# Mutating a minibinder against a Spo0A homolog

The target, a stage 0 sporulation protein A homolog from Bacillota: MSLEERRYSVLIASASENLNLALSSLLPESAFSSVQTVDSVSAAQRILAERDFDFVIVNTPLPDDTGVRFAIDACTGSTIVLLLVKSEIYMGIHDRVVSHGVFTLSKPTSRQALAQALRFLASARERMRKAEKKTLSIEKKMEEIRLVNRAKWLLINELKMDEPHAHHYIEKQAMDLCITKRQVAEKIINTYS

The starting minibinder, 63 residues long: MAEYARRLIEAIRQAPYMTEAEYRRVLERLLEEQLAISRGAERERARRLYRMALAIGLGKARF

The predicted pose of the binder on its target:
Amino acid sequence: MSLEERRYSVLIASASENLNLALSSLLPESAFSSVQTVDSVSAAQRILAERDFDFVIVNTPLPDDTGVRFAIDACTGSTIVLLLVKSEIYMGIHDRVVSHGVFTLSKPTSRQALAQALRFLASARERMRKAEKKTLSIEKKMEEIRLVNRAKWLLINELKMDEPHAHHYIEKQAMDLCITKRQVAEKIINTYS
Amino acid sequence: MAEYARRLIEAIRQAPYMTEAEYRRVLERLLEEQLAISRGAERERARRLYRMALAIGLGKARF
């Protein structure tokens, strides 16, 4: 695994110069390796088609679209989405997007509230990072079990071993060759499949 | 103009660590420097950015 730096990437979809200046003041390069700002939904969609971001901030509405559907669509994988919404329609939009995991902030808002929202987003991103590591670890263990079991059946079928002998054979080969049981299983599968 | 905007952003970040009078003086200096090299519409943009930075740094801006 490469060295981890807690430096985030952010896409800002906002046509407000005032908001964009305030957000830039809250996103220093010491913590944010990439901050990209666009003023339309279409530009934001094009960028997301080519790269991922840790955060997407959408200041609704944009000139070409409300941005609500875009926020829902952007909220995939590990991307954390914040949607800024006028207070008059806030509860309706929140109720529509919360089940998709989209964060909302009512407008008008302050620099202090934006800063606090950004801190919440960072905490959410780190929780997702921990969950992703745990899920990947479980998936790897399950795939190893699957491959080892397939290799055992091939040893039983092709070499007339019983299950205990096939089990110990795989363990011994892993030990003798200084490789994982998965790697032993893969070799057996490639040999007899 | 990109450098001016960058300096305004840094001043906003530093606003909590100075008095209002100090902050106004910092922004006024940045504006003067930018106006010295700006022409036409860029001068009005420089003034607009100054007003935005002033309101943001003093906690008076709403978004």
């Amino acid at each position: 695994m490469s060295l981890e730096e807690r430096r985030y990437s952010v896409l800002i979809a906002s046509a407000s110069e005032n908001l964009n200046l305030a957000l830039s003041s809250l996103l220093p390069e010491s913590a944010f390796s990439s901050v990209q700002t666009v003023d339309s939904v279409s530009a934001a969609q094009r960028i997301l088609a080519e790269r991922d971001f840790d955060f997407v901030i959408v200041n609704t509405p944009l000139p070409d679209d409300t941005g609500v559907r875009f926020a829902i669509d952007a909220c995939t994988g590990s991307t954390i989405v914040l949607l800024l919404v006028k207070s008059e329609i806030y509860m309706g939009i929140h109720d529509r997007v919360v089940s998709h995991g989209v964060f909302t902030l009512s407008k008008p808002t302050s620099r202090q509230a934006l800063a606090q929202a950004l801190r919440f987003l960072a905490s959410a991103r780190e929780r997702m990072r921990k969950a992703e590591k745990k899920t990947l670890s479980i998936e790897k263990k399950m795939e190893e079990i699957r491959l080892v079991n397939r290799a055992k059946w091939l040893l039983i079928n092709e070499l007339k071993m019983d299950e205990p002998h096939a089990h110990h054979y795989i363990e011994k080969q892993a030990m003798d060759l200084c490789i994982t049981k998965r790697q032993v299983a893969e070799k057996i599968i490639n040999t007899y499949s | 103009m990109a450098e001016y905007a960058r300096r305004l952003i840094e001043a906003i970040r530093q606003a909590p660590y100075m008095t209002e009078a100090e902050y106004r003086r910092v922004l006024e200096r940045l504006l003067e420097e930018q106006l010295a090299i700006s022409r036409g519409a860029e001068r009005e943009r420089a003034r607009r950015l100054y007003r935005m930075a002033l309101a943001i740094g003093l906690g008076k801006a709403r978004f």

The site on the target had two neighboring parts. One was a helical stretch carrying E17, N18, L19, L21, A22, S24 and S25, followed by P28 in a loop. The other was the loop of P108, T109 and S110, leading into a helix bearing R111 and L114.

The binder's helix 1 set I9, I12 and R13 against the target's L21 to P28 stretch. Its helix 3 paired R45 and R48 with the target's E17, while M52 and I56 covered the adjoining surface. The binder ended in a loop whose last residue, F63, reached both parts of the site.

All structures and binding outcomes here were computed, and none was measured in a lab. Each design was made from the working design, meaning the best one so far, and compared with it.

## The C-terminal loop and the flanking helices

Design 1 carried F63->L, and computed binding went down sharply. The phenylalanine had lain against the target's N18, L19 and A22 on one side and T109, S110, R111 and L114 on the other, with a backbone-to-backbone hydrogen bond to T109. With leucine, the binder could not be placed reliably. Leucine is hydrophobic too, so the size or flat shape of the ring probably mattered.

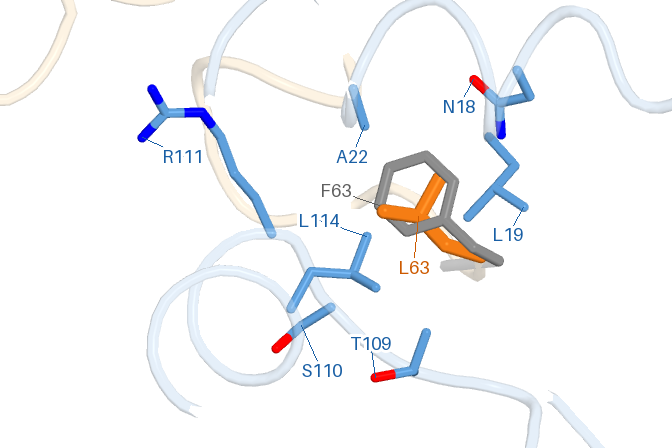
F63->L beside target N18, L19, A22, T109, S110, R111 and L114, with the old side chain in gray, the new one in orange and target residues in blue. Only one of the repeated predictions is pictured each time, with dashes for its possible hydrogen bonds; some don't hold up in repeat predictions, and the text doesn't count them.

Design 2, R48->L + F63->I, was predicted to be strongly deleterious. It removed both the helix 3 charge that formed a salt bridge with the target's E17 and the terminal ring, and no dependable binding mode emerged. This design alone could not divide the loss between the two mutations.

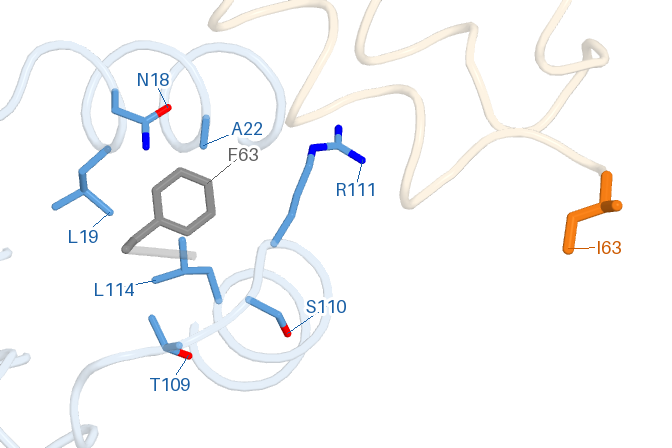
F63->I, overlaid on the earlier design's pose, among target N18, L19, A22, T109 to R111 and L114.

In design 3, R13->K in helix 1 brought a large fall in computed binding. The arginine had hydrogen bonded to the target backbone at S24 and S25 and rested against S25 and P28. Lysine kept the positive charge, yet the binder's placement became uncertain. The likely requirement was arginine's guanidinium group, which reaches farther and can donate hydrogen bonds across a broad, flat edge.

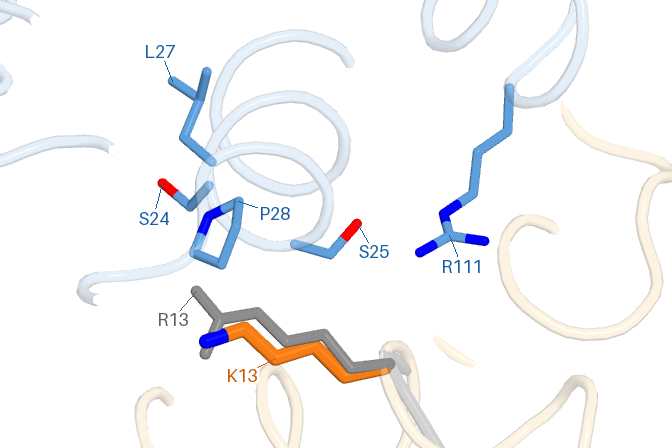
R13->K with target S24, S25, L27, P28 and R111.

Design 4 made F63->I alone, and predicted binding dropped steeply. The binder had no well-defined position even with R48 intact, so replacing the ring was enough to cause a large loss. Isoleucine branches close to the backbone and presumably could not span the gap between the target's A22 and L114 as phenylalanine had.

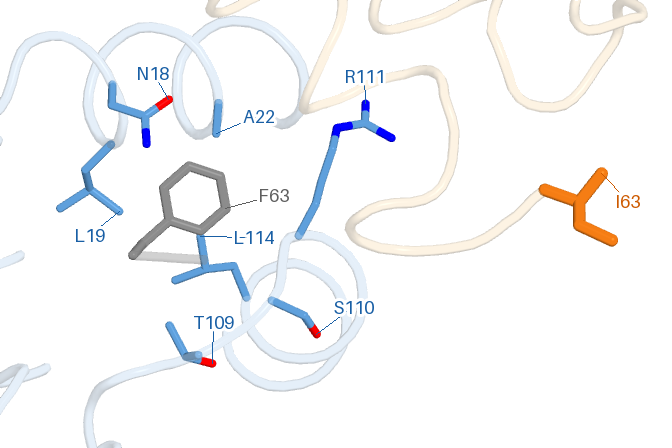
F63->I on the earlier design's pose, with target N18, L19, A22, T109 to R111 and L114.

Design 5, M52->L in helix 3, was predicted to be deleterious, though less severely than the preceding mutations. Methionine had lain along the target's E17 and N18, and the leucine variant gave no trustworthy complex. A shorter, branched side chain may have fitted that surface poorly.

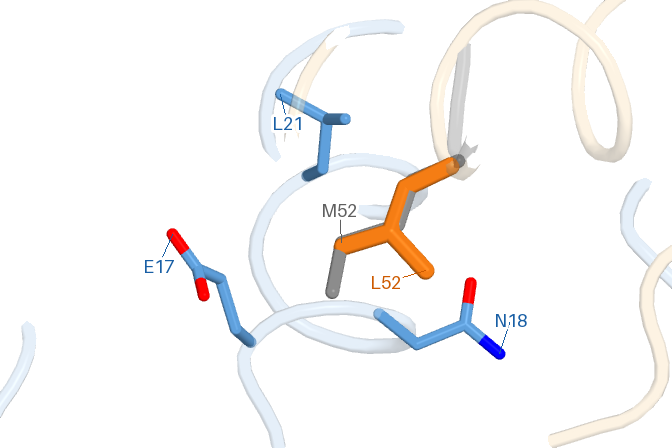
M52->L near target E17, N18 and L21.

With R62->K + F63->L in design 6, computed binding went far down. The binder's R62 had touched the target's S110, beside the surface held by F63, and the new contacts could not be assigned with confidence. Since F63->L had already caused a large loss alone, the result said little about lysine at 62.

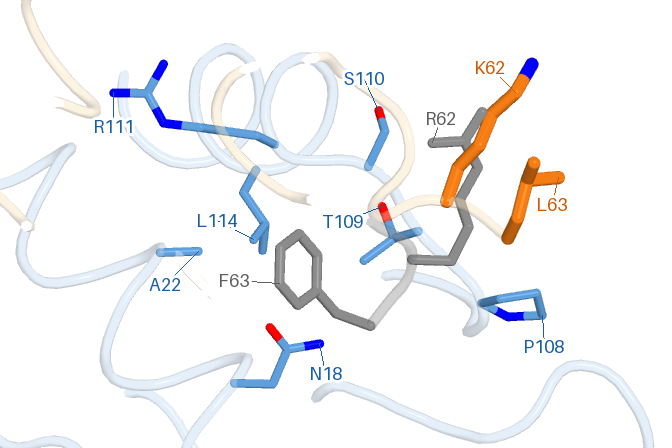
R62->K + F63->L, superimposed on the earlier design's pose, with target N18, A22, P108 to R111 and L114.

Design 7 combined A53->M + F63->L and was predicted to be highly deleterious. The binder's A53, in helix 3, had only grazed the target's L21. Methionine offered more hydrophobic surface there, but the binder found no convincing orientation. Whatever the larger side chain did, it did not make up for the missing ring.

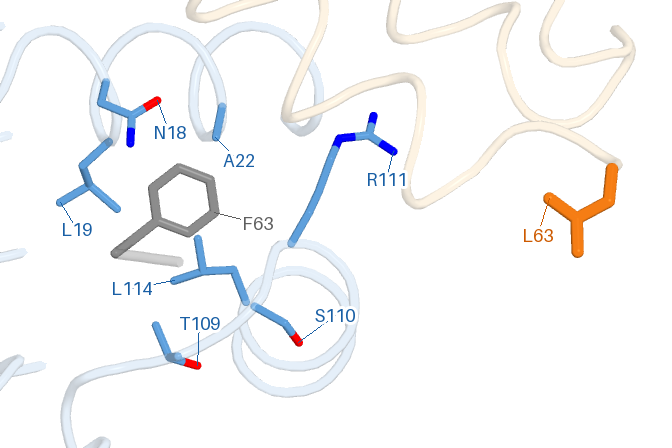
The F63->L mutation of design 7, laid onto the earlier pose beside target N18, L19, A22, T109 to R111 and L114.

For design 8, R48->N + F63->N, computed binding again fell a long way. Asparagine at 48 could not form the salt bridge to the target's E17, and at 63 it offered a small polar amide to a patch that included the target's L19, A22 and L114. The second looked the poorer chemical match, but the modelled complex was too uncertain to confirm that.

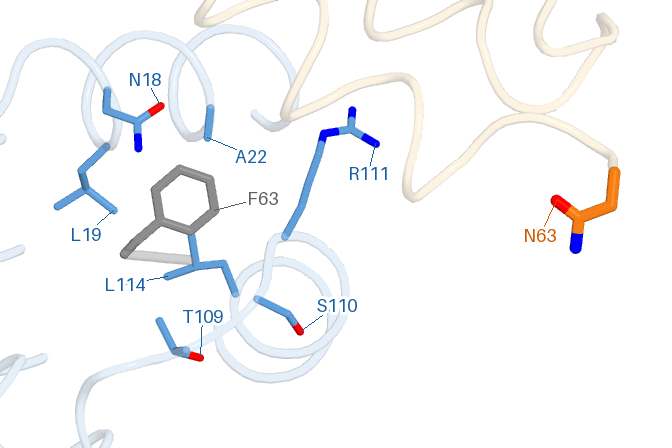
F63->N, placed on the earlier design's pose, with target N18, L19, A22, T109 to R111 and L114.

Design 9 paired A61->I + F63->N, and the predicted effect was strongly deleterious. The binder's A61 had made only glancing contact with the target's N18, T109 and S110. No reliable placement survived the double change. Loss of the ring was the simplest explanation, although crowding by isoleucine could have contributed. The starting sequence was still the working design.

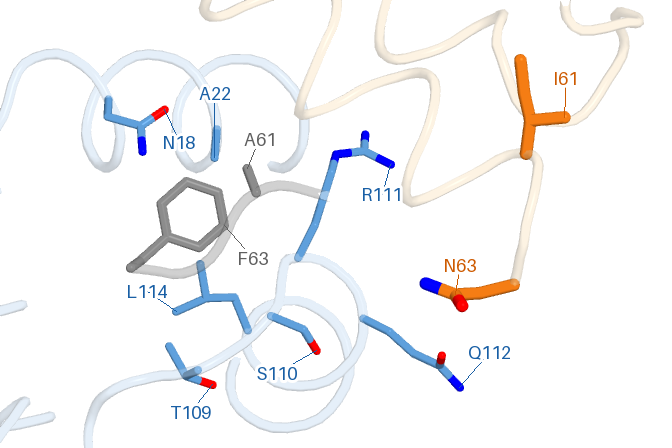
A61->I + F63->N, overlaid on the earlier design's pose, with target N18, A22, T109 to Q112 and L114.

## Helix 3 and the target's E17

Design 10 carried R39->E + R48->E, and computed binding went up. Binder position 39, in a loop, had no lasting target contact before or after. At 48, the salt bridge to the target's E17 gave way to a negative charge close to that same glutamate, which would ordinarily repel. The contacts did not explain the gain. Both mutations were carried into the working design.

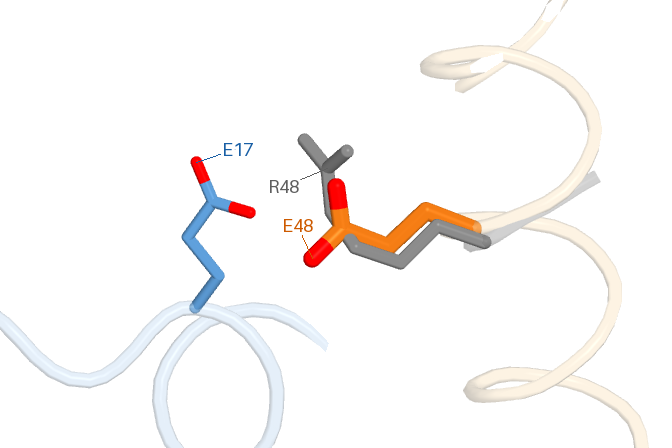
R48->E next to target E17.

Design 11 added M52->F, which was predicted to be beneficial. Phenylalanine lay against the target's E17 and N18, just as methionine had. Polar residues still present surface that a side chain can cover, and a broad ring may have covered it better. Together with the loss for leucine in the starting background, this suggested that reach and shape counted for more than hydrophobicity alone. F52 was kept.

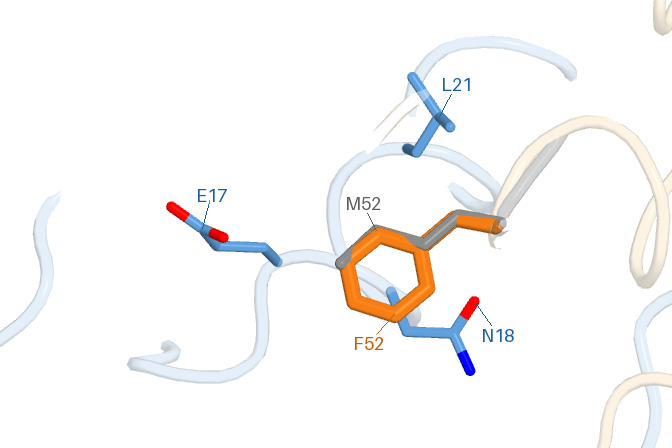
M52->F with target E17, N18 and L21.

In design 12, the reversion E48->R raised computed binding further. It replaced the like-charge pairing with the original salt bridge to the target's E17, and elsewhere the binder's R62 gained a backbone hydrogen bond to the target's N18. Complementary charge was the natural explanation. It also hinted that design 10 had improved in spite of R48->E, although R39->E was never tested alone. This became the working design.

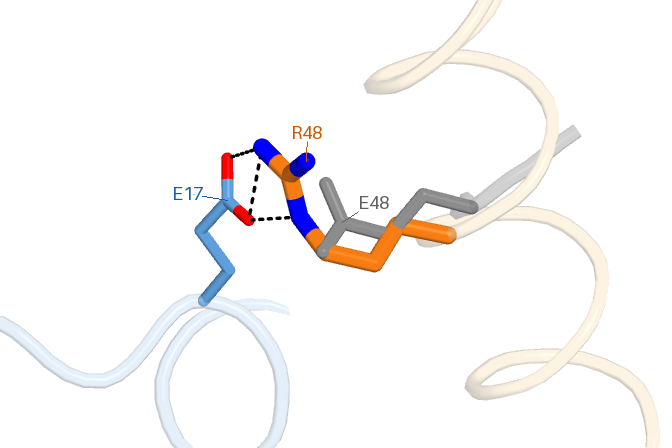
E48->R next to target E17.

## Helix 1 and the target's S24 and S25

Design 13, I9->V, was predicted to be neutral. Valine, one carbon smaller, stayed against the target's S24 and S25 but no longer reached L21. That contact apparently contributed little, perhaps because the binder's I12 and I56 also covered L21. The working design kept isoleucine.

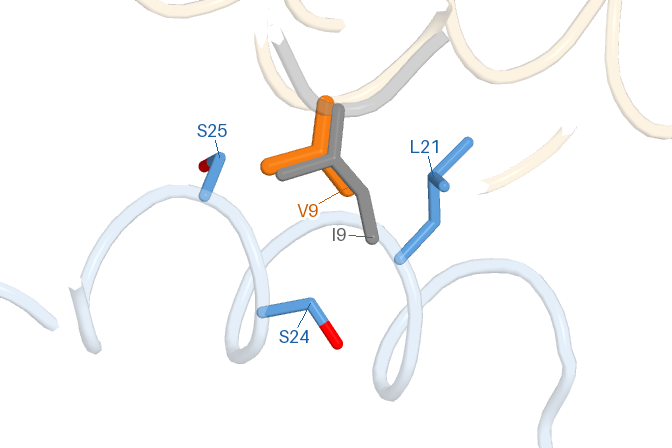
I9->V beside target L21, S24 and S25.

Design 14 combined I9->V + Y23->F and left computed binding about where it was. Valine again lost touch with the target's L21, while binder position 23, in helix 2, had no persistent target contact with or without its hydroxyl. The binder's R62 picked up a contact with the target's S110, to no evident net benefit. Neither mutation was retained.

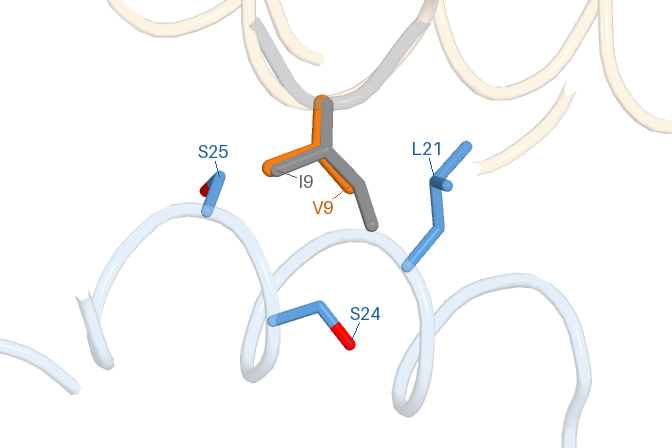
The I9->V mutation of design 14, with target L21, S24 and S25.

With R13->S in design 15, computed binding went down heavily. Serine still hydrogen bonded to the target backbone at S25, but it lost the bond to S24 and the close fit against S25 and P28. Lysine had preserved the charge and serine preserved a hydrogen bond, yet neither sufficed, which suggested that arginine's length and hydrogen-bonding geometry were needed together. R13 stayed.

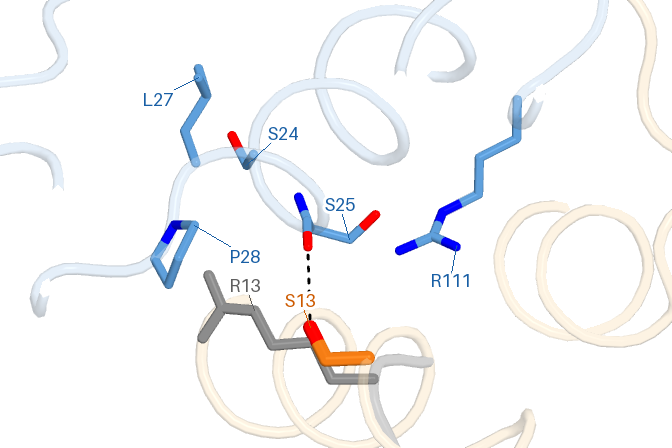
R13->S with target S24, S25, L27, P28 and R111.

## The whole interface

The best design overall was design 12: MAEYARRLIEAIRQAPYMTEAEYRRVLERLLEEQLAISEGAERERARRLYRFALAIGLGKARF

It differed from the start by R39->E + M52->F, with position 48 back at arginine. Its predicted binding was far better than that of the starting design, and its interface was modelled with confidence.

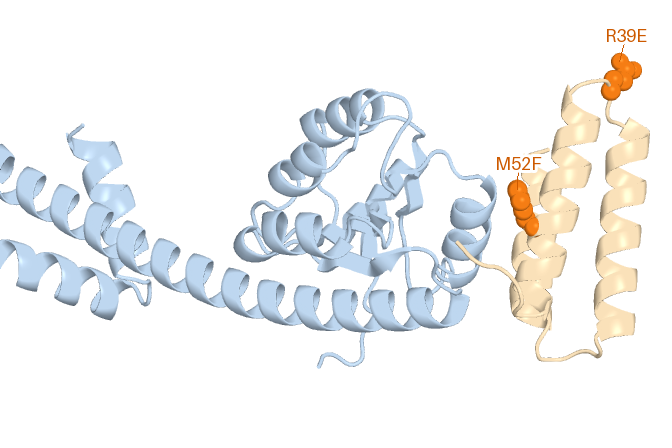
The whole final complex, with the target in pale blue, the binder in pale orange and the side chains of R39->E + M52->F as orange spheres.

The predictions favored a binder anchored by phenylalanine at 63, between the target's N18 to A22 and T109 to L114 segments, and by arginine at 13, against the target backbone at S24 and S25. On helix 3 they favored an aromatic ring at 52, over the target's E17 and N18, and arginine at 48, which joined R45 in pairing with E17. The binder's I12 and I56 supplied hydrophobic cover for the target's L21, though like R45 they were never varied. Position 9 accepted isoleucine or valine, and glutamate at 39 accompanied the gains without a steady contact.

The changes to avoid, by these predictions, were aliphatic or small polar residues at 63, lysine or serine at 13, leucine at 52, and a negative charge at 48 facing the target's E17. At the two anchors, the predictions called for the specific shapes of phenylalanine and arginine, beyond hydrophobicity or charge alone.